# Refining a Minibinder Against an HTH cro/C1-Type Domain-Containing Protein

The starting design was a 67-residue minibinder that laid two helices against its target, an HTH cro/C1-type domain-containing protein.

Target sequence: MKRQVDYTWRVAELMAAAGMHNSTDLIPRLAERGIQLSRPQVYRVVHQRPERVSLQMMAALCDIFGCGVEDLITVTASDVRRKRASSAAATSPAPNVVQLNKSVRPRRARVLSDDD

Starting binder: SILAYLSAEEFHEMMDRLQGEFNKAILKRLKSGEISQEEFHRAIQENMAYMRAVLDEFERLYRERNQ

Folding the sequences together gives this model.
Amino acid sequence: MKRQVDYTWRVAELMAAAGMHNSTDLIPRLAERGIQLSRPQVYRVVHQRPERVSLQMMAALCDIFGCGVEDLITVTASDVRRKRASSAAATSPAPNVVQLNKSVRPRRARVLSDDD
Amino acid sequence: SILAYLSAEEFHEMMDRLQGEFNKAILKRLKSGEISQEEFHRAIQENMAYMRAVLDEFERLYRERNQ
């Protein structure tokens, strides 16, 4: 019997919802709770879901955001051998036109965008 | 790309600006009702993927310069 598990890391979402503009805003908050991160470390914590994180870090983040662990990480699990029930995607109407597009996302830094 | 020429400090300042501009914009749209909570969640996940890609590329180039 094999199980497949996955997770979604929601720290960036909690930061945005709380009005925290920059990943470096977490540095003093974590320091108050005994956790010292460098700038590169905090960027990875926010933007790259960790494969490993200490329980102390989890507790600190929960305290900073006033949330439970289930708000920091959403877990999914299923049997690998189980056939996936698919949502019926019968001929459906055109998607709702009020959907997020690139306009809610700030452009890349002008310098980055110019070359890429 | 410009990433090849940034110091680590310059890169991190750029990342702060990118994240801050995005967070301000997306939160404003959520609070005004222009987007739903679901749309907010999806936009954040897309931006995380973008920011991860930028981080990965910078680190790759930085390692090439410092081999």
């Amino acid at each position: 019997m094999k199980r497949q598990v996955d997770y979604t890391w929601r720290v960036a979402e909690l930061m945005a919802a709380a009005g925290m503009h920059n990943s470096t805003d977490l540095i003093p908050r974590l320091a108050e709770r005994g956790i010292q991160l460098s700038r590169p470390q905090v960027y990875r914590v926010v933007h790259q879901r960790p494969e490993r994180v200490s329980l102390q870090m989890m507790a600190a983040l929960c305290d900073i955001f006033g949330c439970g662990v289930e708000d920091l990480i959403t877990v999914t699990a299923s049997d690998v051998r189980r056939k996936r029930a698919s949502s019926a995607a019968a001929t459906s109407p055109a998607p709702n036109v009020v959907q997020l597009n690139k306009s809610v996302r700030p452009r890349r830094a002008r310098v980055l965008s110019d070359d890429d | 790309s410009i990433l090849a020429y940034l110091s680590a400090e310059e890169f991190h300042e750029m990342m702060d600006r990118l994240q801050g501009e995005f967070n301000k914009a997306i939160l404003k749209r959520l609070k005004s009702g222009e987007i739903s909570q679901e749309e907010f969640h999806r936009a954040i996940q897309e931006n995380m993927a973008y920011m991860r890609a930028v981080l990965d590329e910078f680190e790759r180039l930085y390692r090439e310069r410092n081999q």

Binder helix 1 ran past target Ala16, His21 to Ser23, Arg39 and Tyr43. Helix 2 covered target Ala12, Glu13 and His47 and formed salt bridges with Arg44. All structures and binding effects described here were predicted by computation, not measured in experiments. Each round mutated the baseline, meaning the best binder so far.

## Round 1: I2T/H12E/Q19L

Loop residue Ile2 had touched target Leu112. In helix 1, His12 lay against target Arg39, Pro40 and Tyr43, and Gln19 hydrogen-bonded to target Ser23.

Predicted affinity fell, and no reliable pose emerged. Leucine cannot make glutamine's side-chain hydrogen bonds, a plausible cost, although the three effects could not be separated.

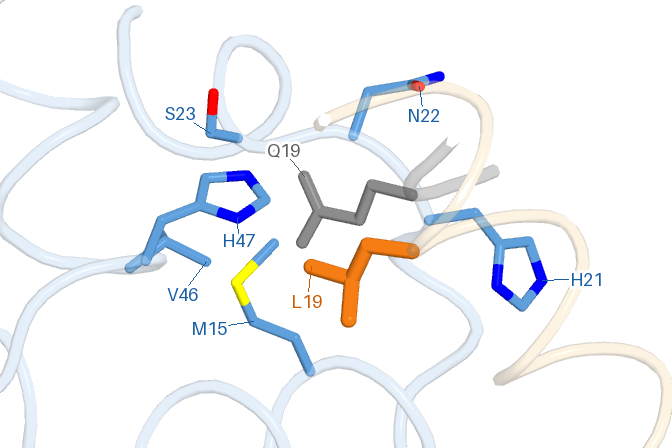
Q19L is shown near target Asn22, Ser23 and His47, with the old side chain gray, the new one orange and target residues blue. In every panel, a dashed line is a polar contact in that particular model; the text goes by what most predictions agree on, which may be fewer bonds.

## Round 2: K24R

Lys24, in helix 1, rested against target His21. Arginine brought a large predicted gain and entered the baseline.

Arg24 touched the same histidine, while binder Phe22 gained contacts with target Asn101 and Val104, and binder Ile26 with target Leu100. This added packing may have helped, but the local contact did not explain the gain.

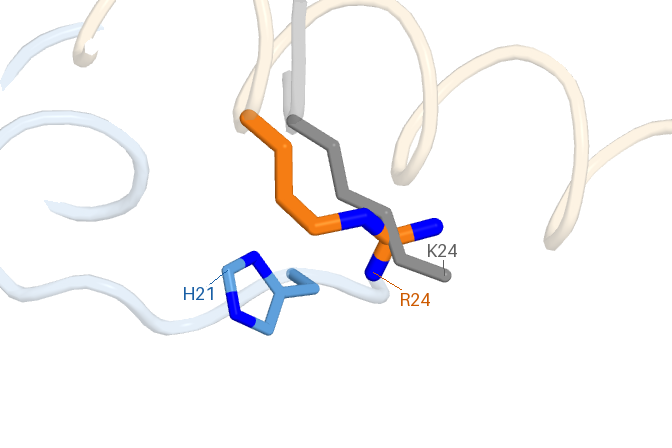
K24R is shown beside target His21.

## Round 3: E39K/E46I/E59Q

In helix 2, Glu39 grazed target Asn96, Glu46 bonded to target Asn101 and Arg105, and Glu59 paired with target Arg44.

The variant scored far below the baseline and could not be placed with confidence. Removing three negative charges, two of them in salt bridges, probably suited this arginine-rich surface poorly.

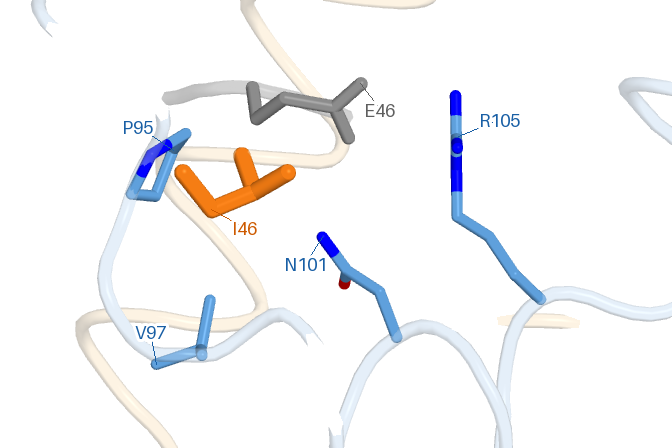
E46I is shown with target Val97, Asn101 and Arg105.

## Round 4: N23D

Asn23, in helix 1, sat against target Ala16. With aspartate, predicted binding was greatly reduced, leaving no dependable pose. The two side chains are nearly identical in shape, so the likely cause was an added charge at a partly nonpolar site or the loss of a hydrogen-bond donor.

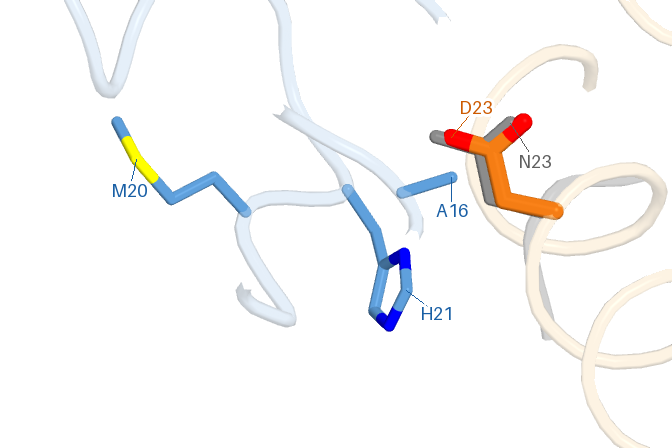
N23D is shown with target Ala16, Met20 and His21.

## Round 5: L55I

Leu55, in helix 2, packed against target Tyr43 and Arg44. Isoleucine came out behind in the prediction.

It kept both partners and added target His47, so lost contacts did not account for the result. Its branch close to the backbone may have fitted the helix less well.

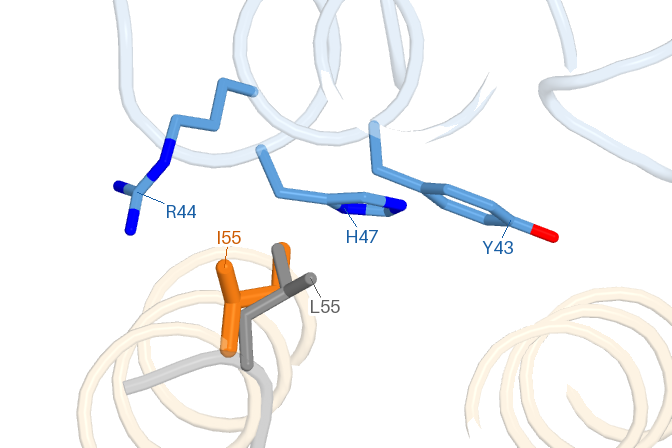
L55I is shown with target Tyr43, Arg44 and His47.

## Round 6: Q45K

Gln45 reached from helix 2 to a target strand, touching Thr8 and hydrogen-bonding to the Trp9 backbone. Lysine caused a large predicted loss, and the pose became uncertain. An amide can both donate and accept hydrogen bonds, and a longer, charged donor probably could not replace it.

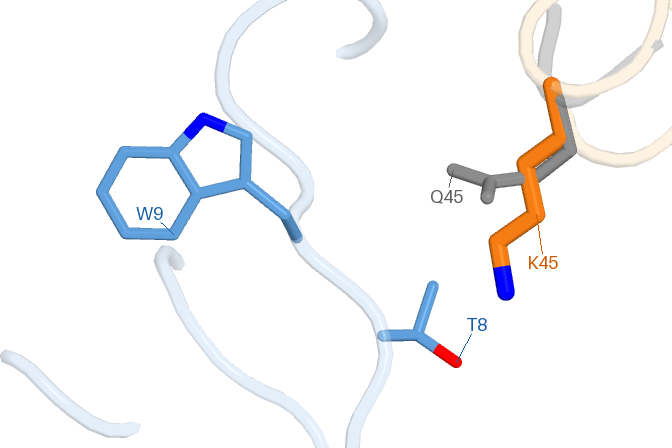
Q45K is overlaid on the earlier design's pose beside target Thr8 and Trp9.

## Round 7: Q19E

Gln19 contacted target His21, Asn22 and His47 and bonded to both the backbone and side chain of Ser23. Predicted affinity rose with glutamate, which was carried forward.

Glu19 kept the Ser23 bonds and added one to target His47, although binder Glu46 lost its bonds to target Asn101 and Arg105. Ser23 begins a target helix, where exposed backbone NH groups may favor a negative charge.

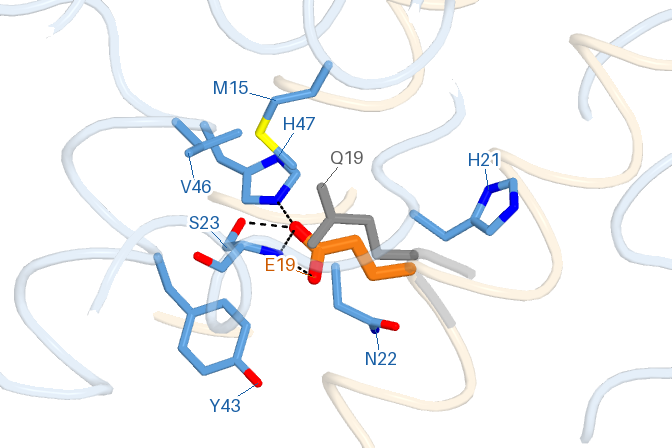
Q19E is shown with target Asn22, Ser23 and His47.

## Round 8: L18Q/E21L/M51E

In helix 1, Leu18 touched target Arg108 and Val111, and Glu21 formed a salt bridge with that arginine. Met51, in helix 2, lay against target His47. The combination scored below the baseline.

Gln18 now met target Ala109, Leu21 met target Pro106, and Glu51 hydrogen-bonded to target Tyr43, which lost contact with binder His12. Making two nonpolar packing residues polar may have been the cost.

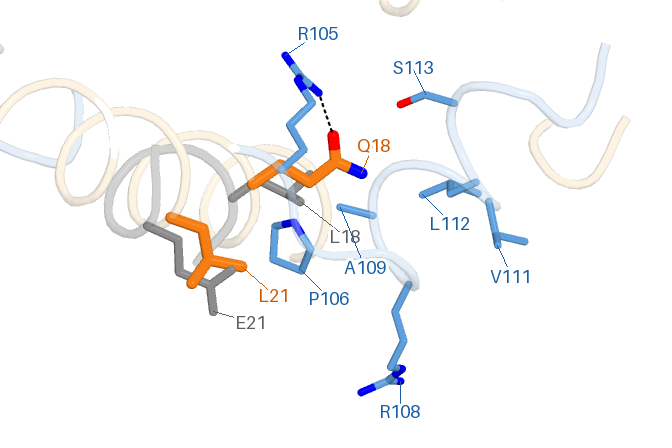
L18Q and E21L are shown with target Pro106, Arg108, Ala109 and Val111.

## Round 9: F40R

Phe40, in helix 2, covered target Glu13, Ala16 and Ala17. Predicted binding was essentially unchanged, and the baseline kept phenylalanine.

Arg40 touched only Ala16, while target Glu13 traded a hydrogen bond with binder His41 for one with Gln45. The aromatic ring appeared dispensable.

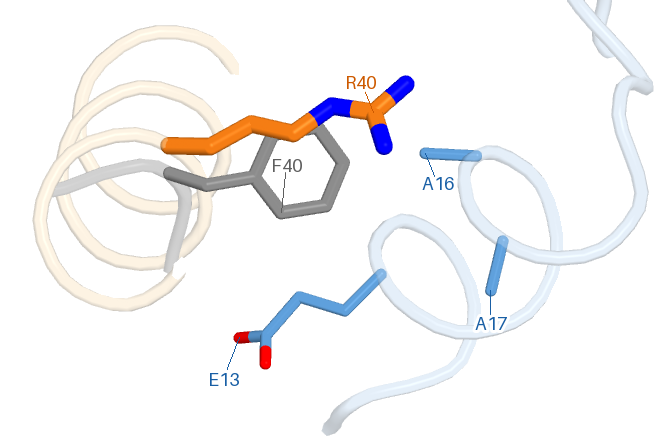
F40R is shown with target Glu13, Ala16 and Ala17.

## Round 10: R24H

Arg24 leaned on target His21. Histidine scored about level with it and was not adopted.

His24 made only glancing contact with that residue. The gain in round 2 may therefore have owed more to removing lysine than to any interaction specific to arginine.

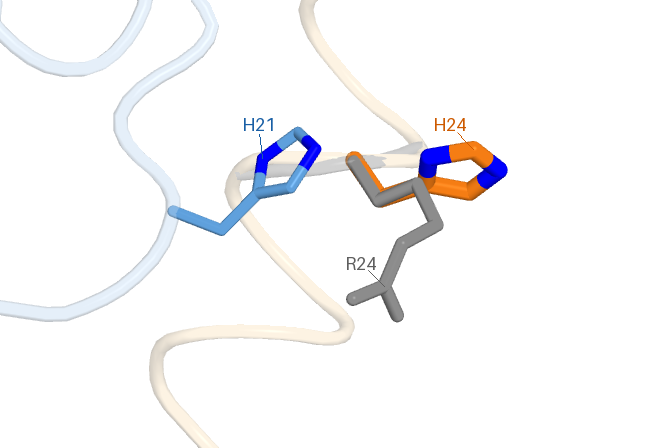
R24H is shown beside target His21.

## Round 11: E21L

Glu21, the salt-bridge partner of target Arg108, was now mutated alone. Predicted affinity held roughly steady, and the baseline stood.

Leu21 found no stable contact, and the pose shifted, shedding some packing on target Val111 and Leu112. The salt bridge seemed optional, suggesting that the loss in round 8 involved L18Q or M51E.

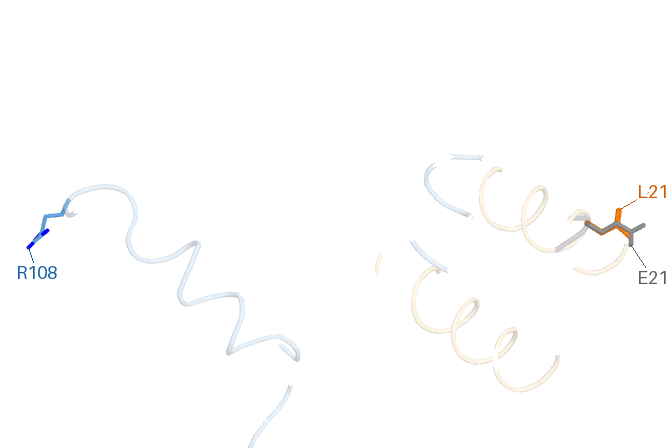
E21L is shown beside target Arg108.

## Round 12: M15Y/L18W/V54L

In helix 1, Met15 touched target Tyr43, and Leu18 touched target Arg108 and Val111. Val54, in helix 2, met target Val111 and Leu112. Predicted binding was improved, and all three mutations joined the baseline.

Tyr15 kept Tyr43 and added packing and a hydrogen bond with target His47, which lost its bond to binder Glu19. Trp18 and Leu54 retained their predecessors' partners. Larger side chains probably filled the interface better, though none could be credited individually.

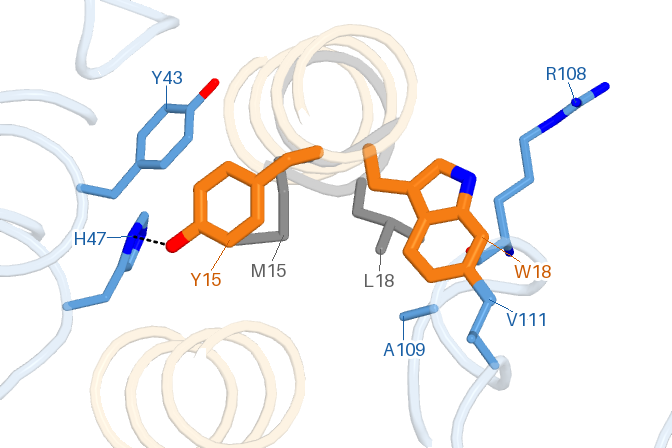
L18W and M15Y are shown with target Tyr43, His47, Arg108 and Val111.

## Round 13: F40I/E46Y/M51N

Along helix 2, Phe40 covered target Glu13, Ala16 and Ala17, Glu46 brushed target Arg105, and Met51 met target His47. The result was a predicted loss.

Ile40 made no lasting contact, Tyr46 reached target Pro93, Val97 and Asn101, and Asn51 hydrogen-bonded to target His47. Reduced nonpolar packing may have outweighed these additions, and binder Gln45 also lost its bond to target Trp9.

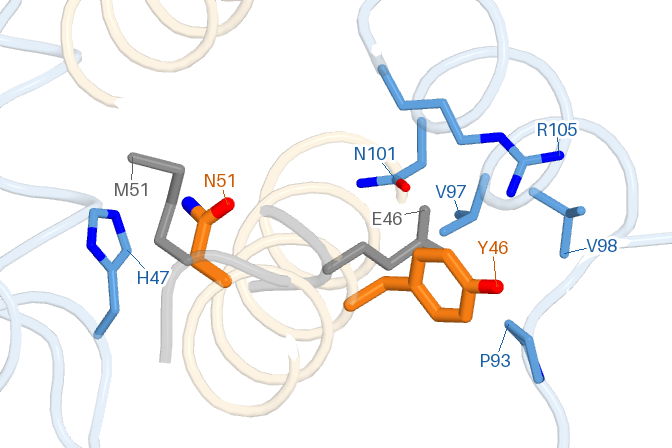
E46Y and M51N are shown with target His47, Pro93, Val97 and Asn101.

## Round 14: H12D

His12 lay against target Arg39, Pro40 and Tyr43. Aspartate came out about even in the prediction, so histidine stayed.

Asp12 kept only the Tyr43 packing. Either the other contacts contributed little, or a negative charge near target Arg39 offset their loss.

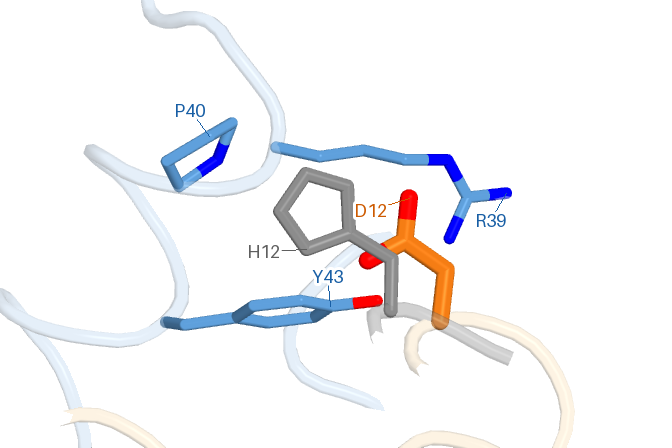
H12D is shown with target Arg39, Pro40 and Tyr43.

## Round 15: H12F/D16F/L27S

In helix 1, His12 and Asp16 both contacted target Arg39 and Tyr43, the aspartate through a salt bridge and a hydrogen bond. Leu27 touched target Ala17.

Predicted affinity fell sharply, with no trustworthy pose. Losing the aspartate's polar bonds was a plausible cause, but crowding by two rings or lost leucine packing could also have contributed.

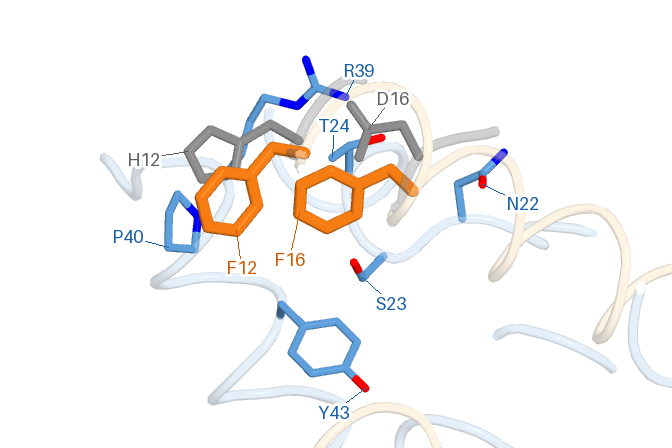
D16F and H12F are shown with target Asn22, Arg39, Pro40 and Tyr43.

## Round 16: E19N

Glu19 touched target Asn22 and His47 and bonded to the Ser23 backbone and side chain. Asparagine scored below the baseline.

Asn19 bonded to the side chains of target Ser23 and His47 but lost the backbone bond. Being shorter and neutral, it probably engaged the start of that helix less well.

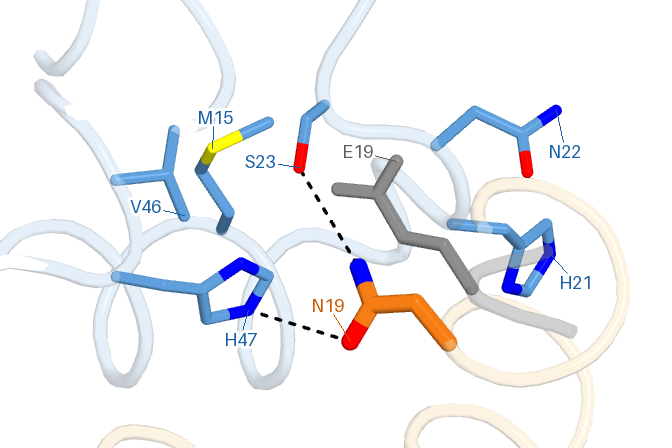
E19N is shown with target Asn22, Ser23 and His47.

## The final design and what the target favors

The best design came from round 12. It carried M15Y/L18W/Q19E/K24R/V54L, had a confidently modelled interface and ranked far above the start in predicted binding.

Final binder: SILAYLSAEEFHEMYDRWEGEFNRAILKRLKSGEISQEEFHRAIQENMAYMRALLDEFERLYRERNQ

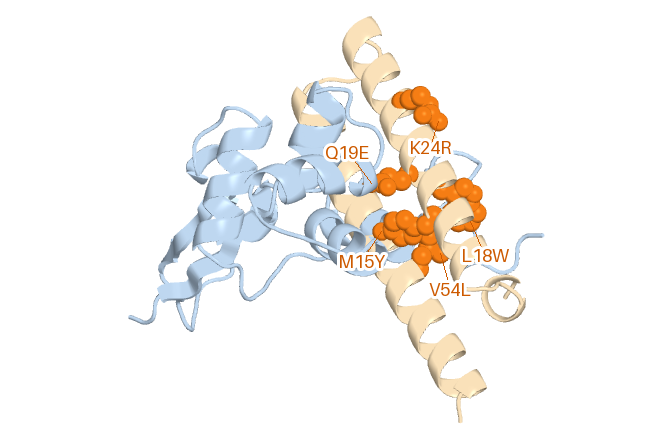
The final complex is shown with the target pale blue, the binder pale orange and side chains that differ from the start as orange spheres.

On binder helix 1, the predictions favored glutamate at 19 facing target Ser23, neutral asparagine at 23, and arginine or histidine over lysine at 24. As a group, bulky Tyr15, Trp18 and Leu54 suited the target patches around Tyr43, His47, Val111 and Leu112. On helix 2, the predictions preferred glutamine at 45 against the target strand and leucine at 55. Evidence for keeping acidic Asp16 and Glu59 opposite the target's arginines, and nonpolar Met51 against its His47, came only from contacts and combined mutations.

Binder positions 12, 21 and 40 each tolerated a very different side chain. The predictions argued against aspartate at 23, lysine at 45, a shorter neutral residue at 19, isoleucine at 55, and combinations that stripped the acidic partners from target Arg39 or Arg44.